# Reading a nanobody interface on a response regulator

The surface this nanobody covers is mainly the face of a helix, where nonpolar side chains lie beside glutamates, together with the edge of a neighbouring strand. It belongs to a response regulator from an Oceanospirillaceae bacterium, and the sequence may be just one domain of that protein.

Target: MKRSVLIIDDDQFTVEAAREMLAPYYKLFFAIEAKTGLNIALRHKPDLILLDLKMPKLGGFEFIEAYRKAADDEMPFIVMSAHTSDEMKHRADELGVLYFIEKPLNATFLPLAIEAIFEGLDLQKQQGISSKQ

Starting nanobody: QVQLVESGGGLVQPGGSLRLSCAASGFLSDYPILSWVRQAPGEGFEWVSSITLLGKTFDGDSAKGRFTTSRDDAKNTLYLQMSNLQPEDTGVYYCATHPITNFYFRDDSWGQGTQVTVSS

All structures and binding outcomes here are computer predictions, not measurements. Residues are numbered sequentially along each chain, not by an antibody scheme. Swaps are always in the binder, and each variant is compared with the parent, the best design so far.

## CDR3 beside the strand

The variant p.Thr101Ser + p.Asn102Ser + p.Tyr104Phe alters three CDR3 residues. Thr101 has no stable contact, Asn102 grazes target Glu102, and Tyr104 hydrogen-bonds to that glutamate. Which way does binding move?

Predicted binding stays about level, so the parent stays. Ser102 and Phe104 form backbone hydrogen bonds with target Glu102 and Phe100, respectively, and Phe104 rests against target Thr84, Lys89 and Phe100. Binder Phe58 loses target Pro111, so gains and losses may cancel.

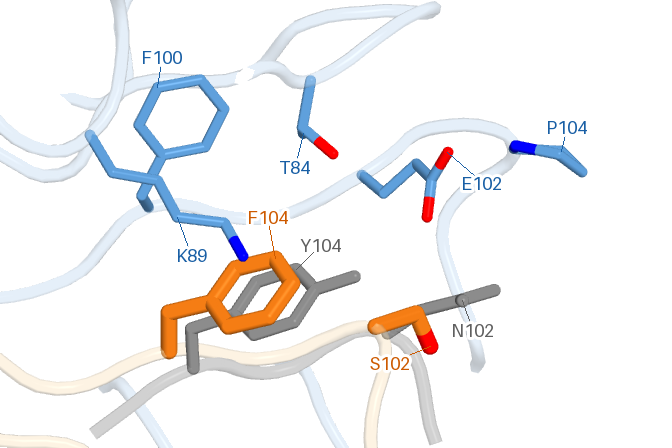
Swaps p.Tyr104Phe + p.Asn102Ser, with old side chains gray, new ones orange, and target Thr84, Lys89, Phe100, Glu102 and Pro104 blue. Each close-up shows one of several predicted models, with close polar atoms joined by dashes; the text follows the consensus of the predictions, so the two can differ.

On its own, p.Tyr104His replaces that same hydrogen-bonding tyrosine. What is the verdict?

Neutral in the prediction, and the swap is dropped. His104 lies against target Lys89 and makes a backbone hydrogen bond to target Phe100, while binder Phe58 loses target Pro111 and Glu115. Tyrosine seems dispensable here.

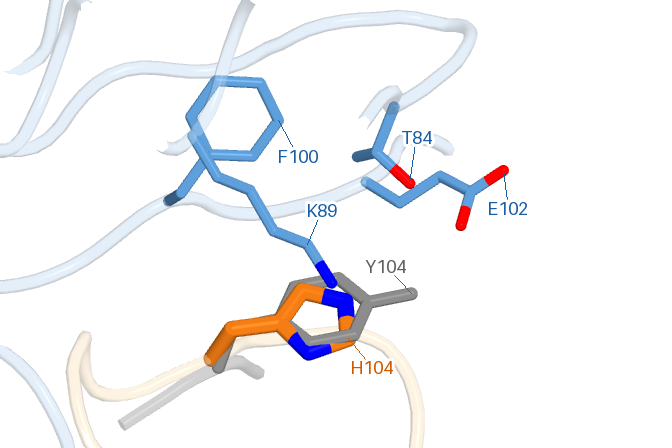
Swap p.Tyr104His near target Thr84, Lys89, Phe100 and Glu102.

## The two ends of the interface

In CDR2, p.Leu53Arg changes a residue whose backbone hydrogen-bonds to target Glu119. Is binding tightened or loosened?

Greatly tightened, the model predicts, and this variant becomes the parent. Arg53 keeps the backbone bond and reaches target Leu123. Elsewhere, binder Ile33, Tyr104 and Arg106 gain contacts with target Tyr99, Phe100 and Asp93, respectively. A positive charge may suit this acidic end of the helix, although Arg53 shows no salt bridge.

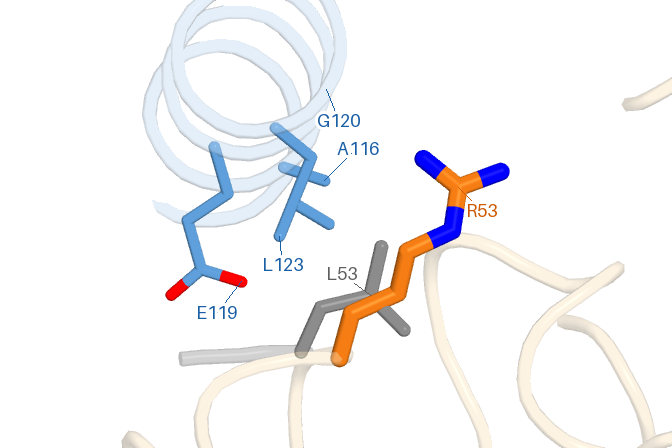
Swap p.Leu53Arg near target Ala116, Glu119, Gly120 and Leu123.

Next, p.Ile100Leu + p.Asn102Arg + p.Tyr104Gly reworks CDR3. In this parent, Ile100 has no stable contact, Asn102 meets target Glu102, and Tyr104 touches target Lys89 and Phe100, hydrogen-bonding to Asp93 and the Phe100 backbone. In which direction does binding go?

Upward: predicted binding improves, and all three swaps are carried forward. The binder shifts, and Leu100 settles against target Tyr99. Arg102 forms a salt bridge with target Asp93 and hydrogen bonds to the backbone of target Val97, Leu98 and Phe100. Gly104 only grazes target Phe100. Removing the tyrosine may make room for the arginine, but no swap can be credited alone.

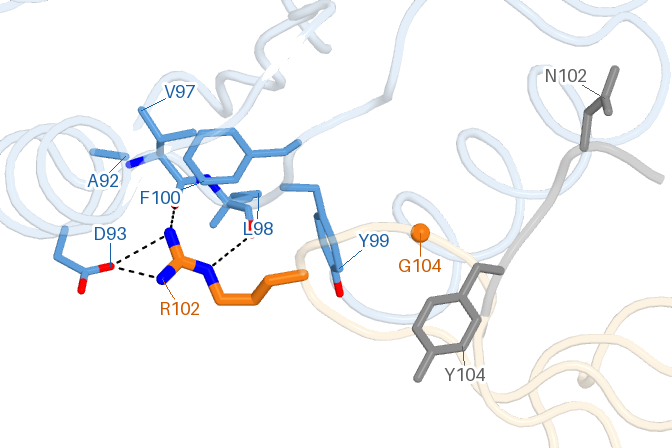
Swaps p.Asn102Arg + p.Tyr104Gly near target Ala92, Asp93, Val97, Leu98, Tyr99 and Phe100, with the old binder laid onto the new pose.

## The helix face

The variant p.Pro32Ile + p.Ile33Phe + p.Phe105Ala spans CDR1 and CDR3. Pro32 brushes target Ala116, Ile33 covers target Leu112 and Ala116, and Phe105 sits against target Phe109, Leu112 and Ala113. How does it fare?

The predicted effect is strongly detrimental, with no reliable binding arrangement, and the parent stays. A ring at 33 may crowd the helix while alanine at 105 leaves a gap, though the effects cannot be separated.

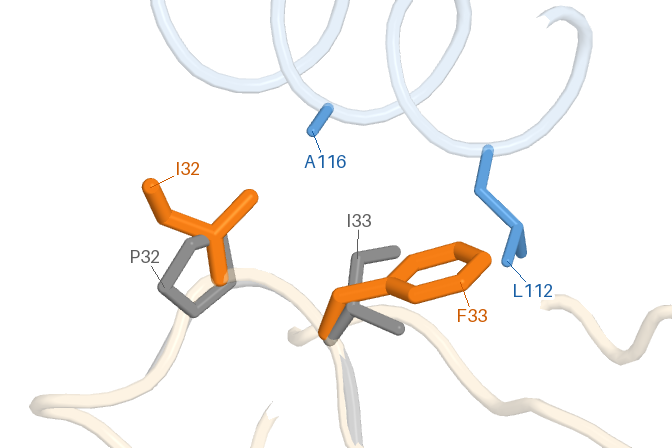
Swaps p.Ile33Phe + p.Pro32Ile near target Leu112 and Ala116, laid onto the parent's pose.

With p.Phe58Val, CDR2 gives up a ring that touches target Tyr25, Pro111, Leu112 and Glu115. Is binding tighter or looser?

Much looser, by the look of the prediction, so Phe58 stays. The binder sits differently, and Val58 reaches only target Leu112. Valine is probably too small to span this patch.

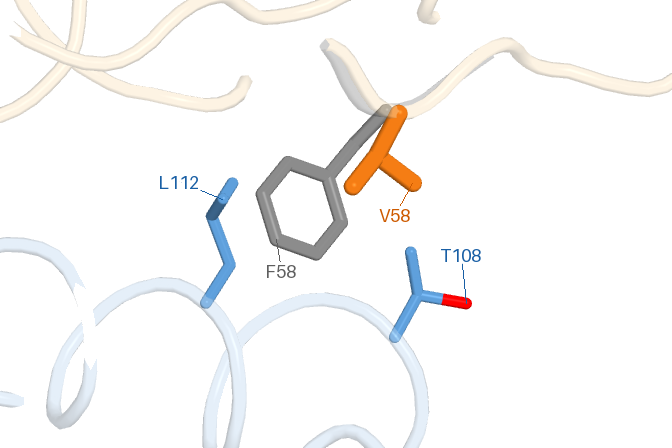
Swap p.Phe58Val near target Thr108 and Leu112, with the old binder laid onto the new pose.

The single swap p.Ile33Tyr replaces the side chain covering target Leu112 and Ala116. Which way does binding shift?

Downward: predicted binding deteriorates sharply, and the swap is discarded. Tyr33 keeps only target Leu112. The binder moves, and its Thr52, Phe58 and Phe105 lose target Glu115, Tyr25 and Phe109, respectively. The space seems too tight for a ring, consistent with the earlier variant carrying Phe33.

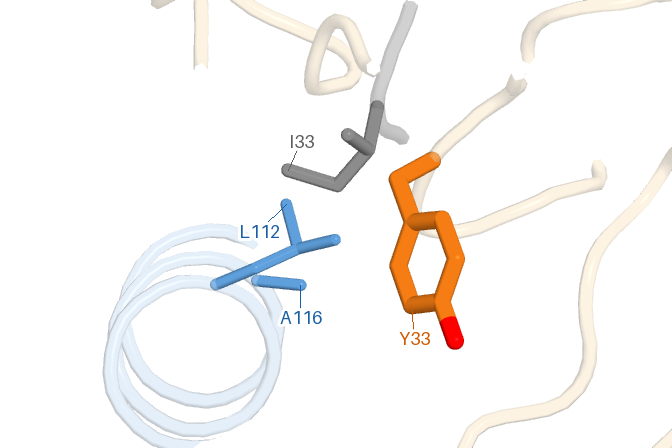
Swap p.Ile33Tyr near target Leu112 and Ala116.

In p.Pro32Ser + p.Ser50Asp + p.Thr101Tyr, Pro32 and Thr101 start out just grazing target Ala116 and Tyr99, respectively, while Ser50 lies against target Leu112. What is the verdict here?

Highly detrimental, as modelled, and the parent is kept. No dependable pose emerges. Burying aspartate against a leucine is likely costly, but either other swap could contribute.

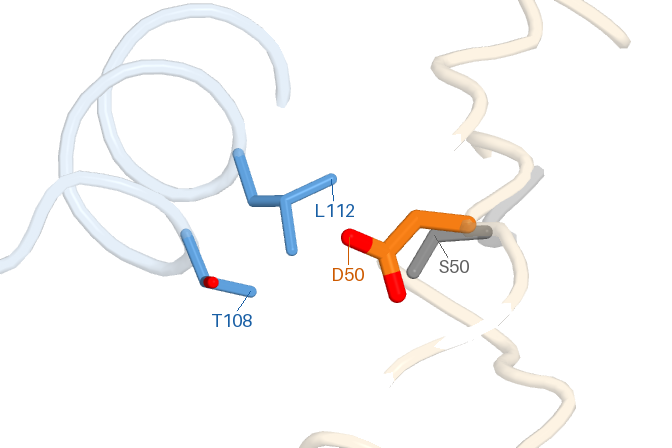
Swap p.Ser50Asp near target Thr108 and Leu112, laid onto the parent's pose.

The swap p.Lys56Phe replaces a lysine that lies along target Glu115 and forms a salt bridge with it. Does binding tighten or loosen?

It is expected to loosen greatly, so Lys56 stays. Phe56 touches target Tyr25 and Glu115 but cannot pair with the charge, and binder Phe105 loses target Leu112. The extra ring contact apparently does not repay the salt bridge.

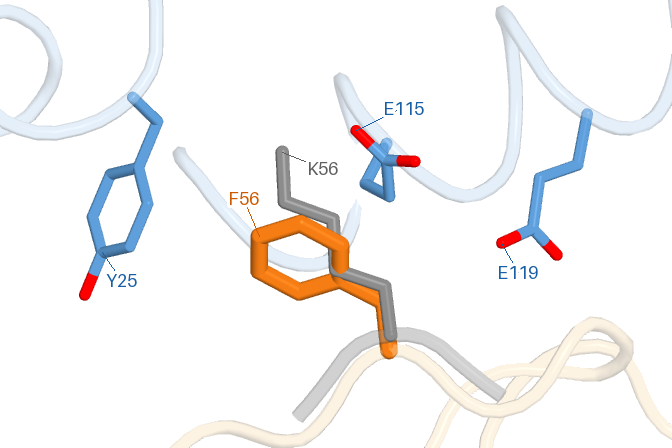
Swap p.Lys56Phe near target Tyr25, Glu115 and Glu119.

## CDR3 and its neighbouring loops

The variant p.Thr101Asp + p.Gly104Tyr + p.Asp108Leu changes lightly engaged positions. Thr101 skims target Tyr99, Gly104 skims target Phe100, and Asp108 has no lasting contact. Where does binding head?

Downward: predicted binding is plainly weaker, and the parent remains. Asp101 and Leu108 make no lasting contact, and Tyr104 only brushes target Glu102. Binder Arg102 loses its bond to target Leu98, and binder Phe105 loses target Leu112, suggesting a disturbed loop.

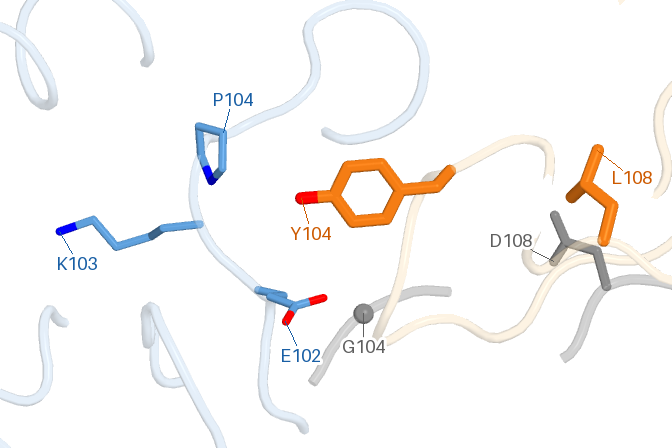
Swaps p.Gly104Tyr + p.Asp108Leu near target Glu102, Lys103 and Pro104, with the old binder laid onto the new pose.

With p.Ile33Leu + p.Leu54Asn + p.Phe105Asp, all three CDRs change. Ile33 covers target Leu112 and Ala116, Leu54 meets target Glu119 through packing and a backbone hydrogen bond, and Phe105 contacts target Phe109, Leu112 and Ala113. How is this variant judged?

Severely detrimental in the prediction, which finds no convincing pose, so it is set aside. A charge in place of Phe105 on a nonpolar patch is a plausible cause, though not an isolated one.

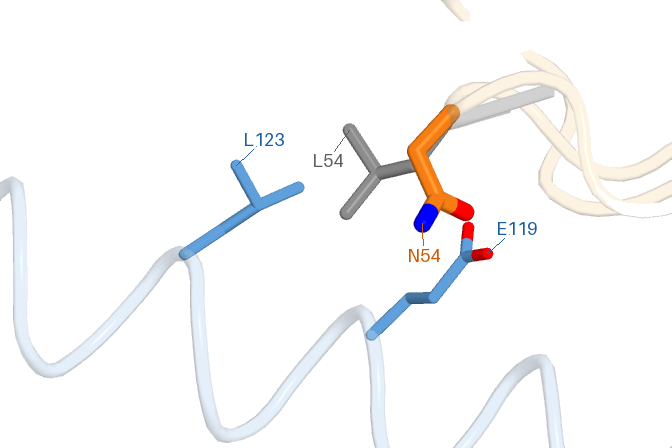
Swap p.Leu54Asn near target Glu119 and Leu123, laid onto the parent's pose.

The swap p.Leu100Gly removes the side chain resting on target Tyr99. Is binding tightened or loosened?

Loosened a great deal, the model suggests, and Leu100 is kept. The complex has no trustworthy pose. Glycine probably leaves a cavity and makes CDR3 more flexible.

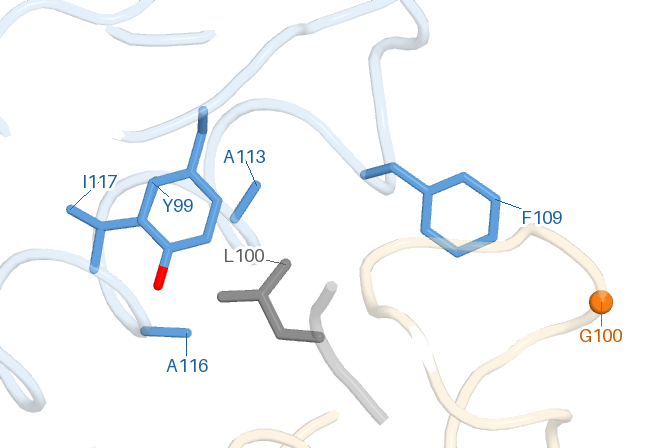
Swap p.Leu100Gly near target Tyr99, Phe109, Ala113, Ala116 and Ile117, laid onto the parent's pose.

Next door, p.Thr101Arg changes a residue in only glancing contact with target Tyr99. Which direction does binding take?

Steeply downward in the prediction, so the parent stands. Arg101 merely brushes target Glu102. The binder shifts and gains contacts with target Phe109 and Leu123, but its Thr52, Phe58 and Leu100 lose target Glu115, Tyr25 and Tyr99, respectively. Threonine may help shape the loop, since its own contact explains little.

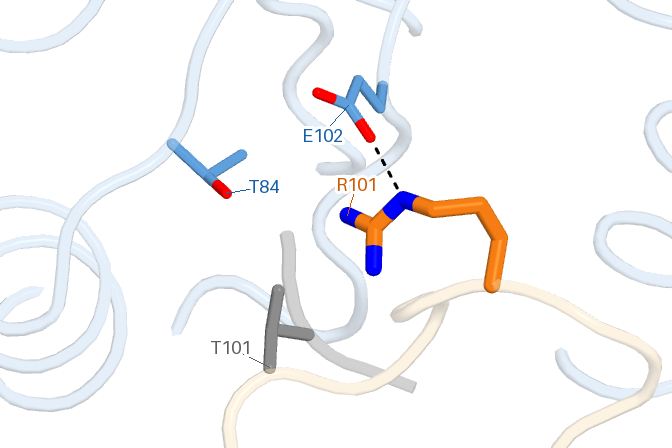
Swap p.Thr101Arg near target Thr84 and Glu102, with the old binder laid onto the new pose.

In p.Thr52Leu + p.Arg53Phe + p.Leu100Phe, the outgoing Thr52 touches target Glu115 and hydrogen-bonds to target Glu119. Arg53 bonds to that Glu119 through its backbone, and Leu100 rests on target Tyr99. What is the verdict on this set?

Strongly detrimental, as computed, with no credible pose, and none of it is kept. Losing a hydroxyl and a positive charge beside the glutamates may hurt, as may extra bulk at 100.

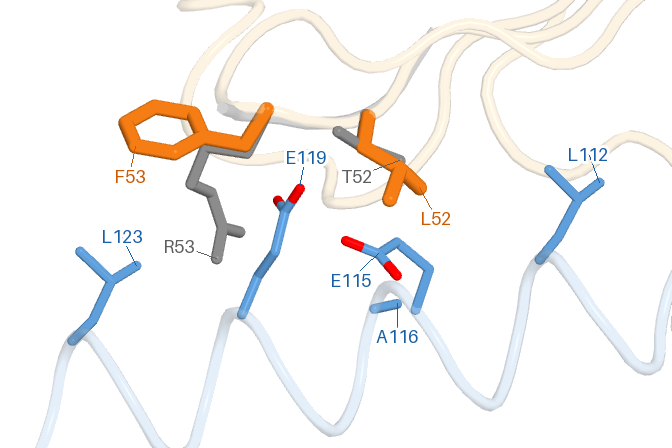
Swaps p.Thr52Leu + p.Arg53Phe near target Leu112, Glu115, Ala116, Glu119 and Leu123, laid onto the parent's pose.

The variant p.Thr52Leu + p.Leu100Ile + p.Phe105Ile replaces Thr52 at the two target glutamates, Leu100 at target Tyr99, and Phe105 at target Phe109, Leu112 and Ala113. Does binding become tighter or looser?

Far looser, the prediction says, and the parent is retained. In a shifted pose, Leu52 touches target Glu115, Ala116 and Glu119 without the hydrogen bond. Ile100 moves to target Phe109, Ile105 has no stable contact, and binder Phe58 loses target Tyr25 and Pro111. Nonpolar character alone seems insufficient without the matching shape.

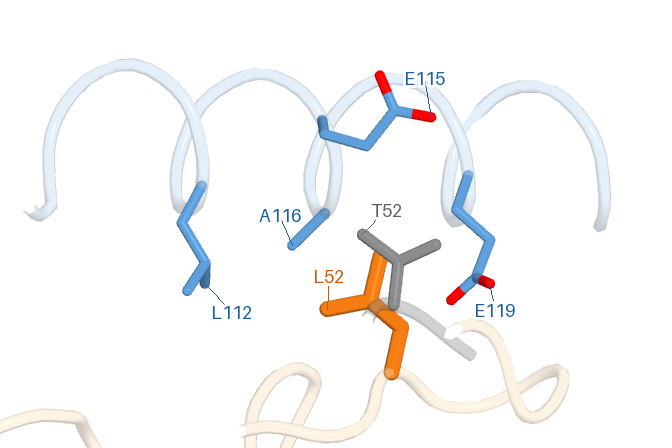
Swap p.Thr52Leu near target Leu112, Glu115, Ala116 and Glu119.

## What this target wants

The best design is p.Leu53Arg + p.Ile100Leu + p.Asn102Arg + p.Tyr104Gly. It is predicted to bind far better than the starting nanobody, with moderate confidence in the modelled interface.

Final sequence: QVQLVESGGGLVQPGGSLRLSCAASGFLSDYPILSWVRQAPGEGFEWVSSITRLGKTFDGDSAKGRFTTSRDDAKNTLYLQMSNLQPEDTGVYYCATHPLTRFGFRDDSWGQGTQVTVSS

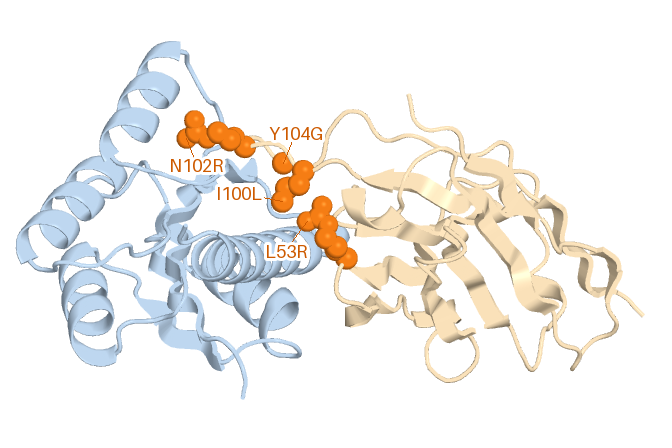
The final complex, with the target pale blue, the binder pale orange, and side chains that differ from the start as orange spheres.

The predictions favor close-fitting nonpolar cover around target Leu112: compact binder Ile33, small uncharged Ser50, and aromatic Phe58 and Phe105, with Leu100 against target Tyr99. At target Glu115 and Glu119, they favor binder Lys56 for a salt bridge, Thr52 for a hydrogen bond, and Arg53 and Leu54 offering backbone bonds. At the other end, they favor binder Arg102 reaching target Asp93 and the nearby backbone, accompanied by Gly104.

The predictions argue against a ring at binder position 33, shrinking 58 or 100, removing the charge at 56, and arginine at 101. Acidic residues at 50 or 105 and leucine at 52 also look unfavorable, although that evidence comes only from combined swaps.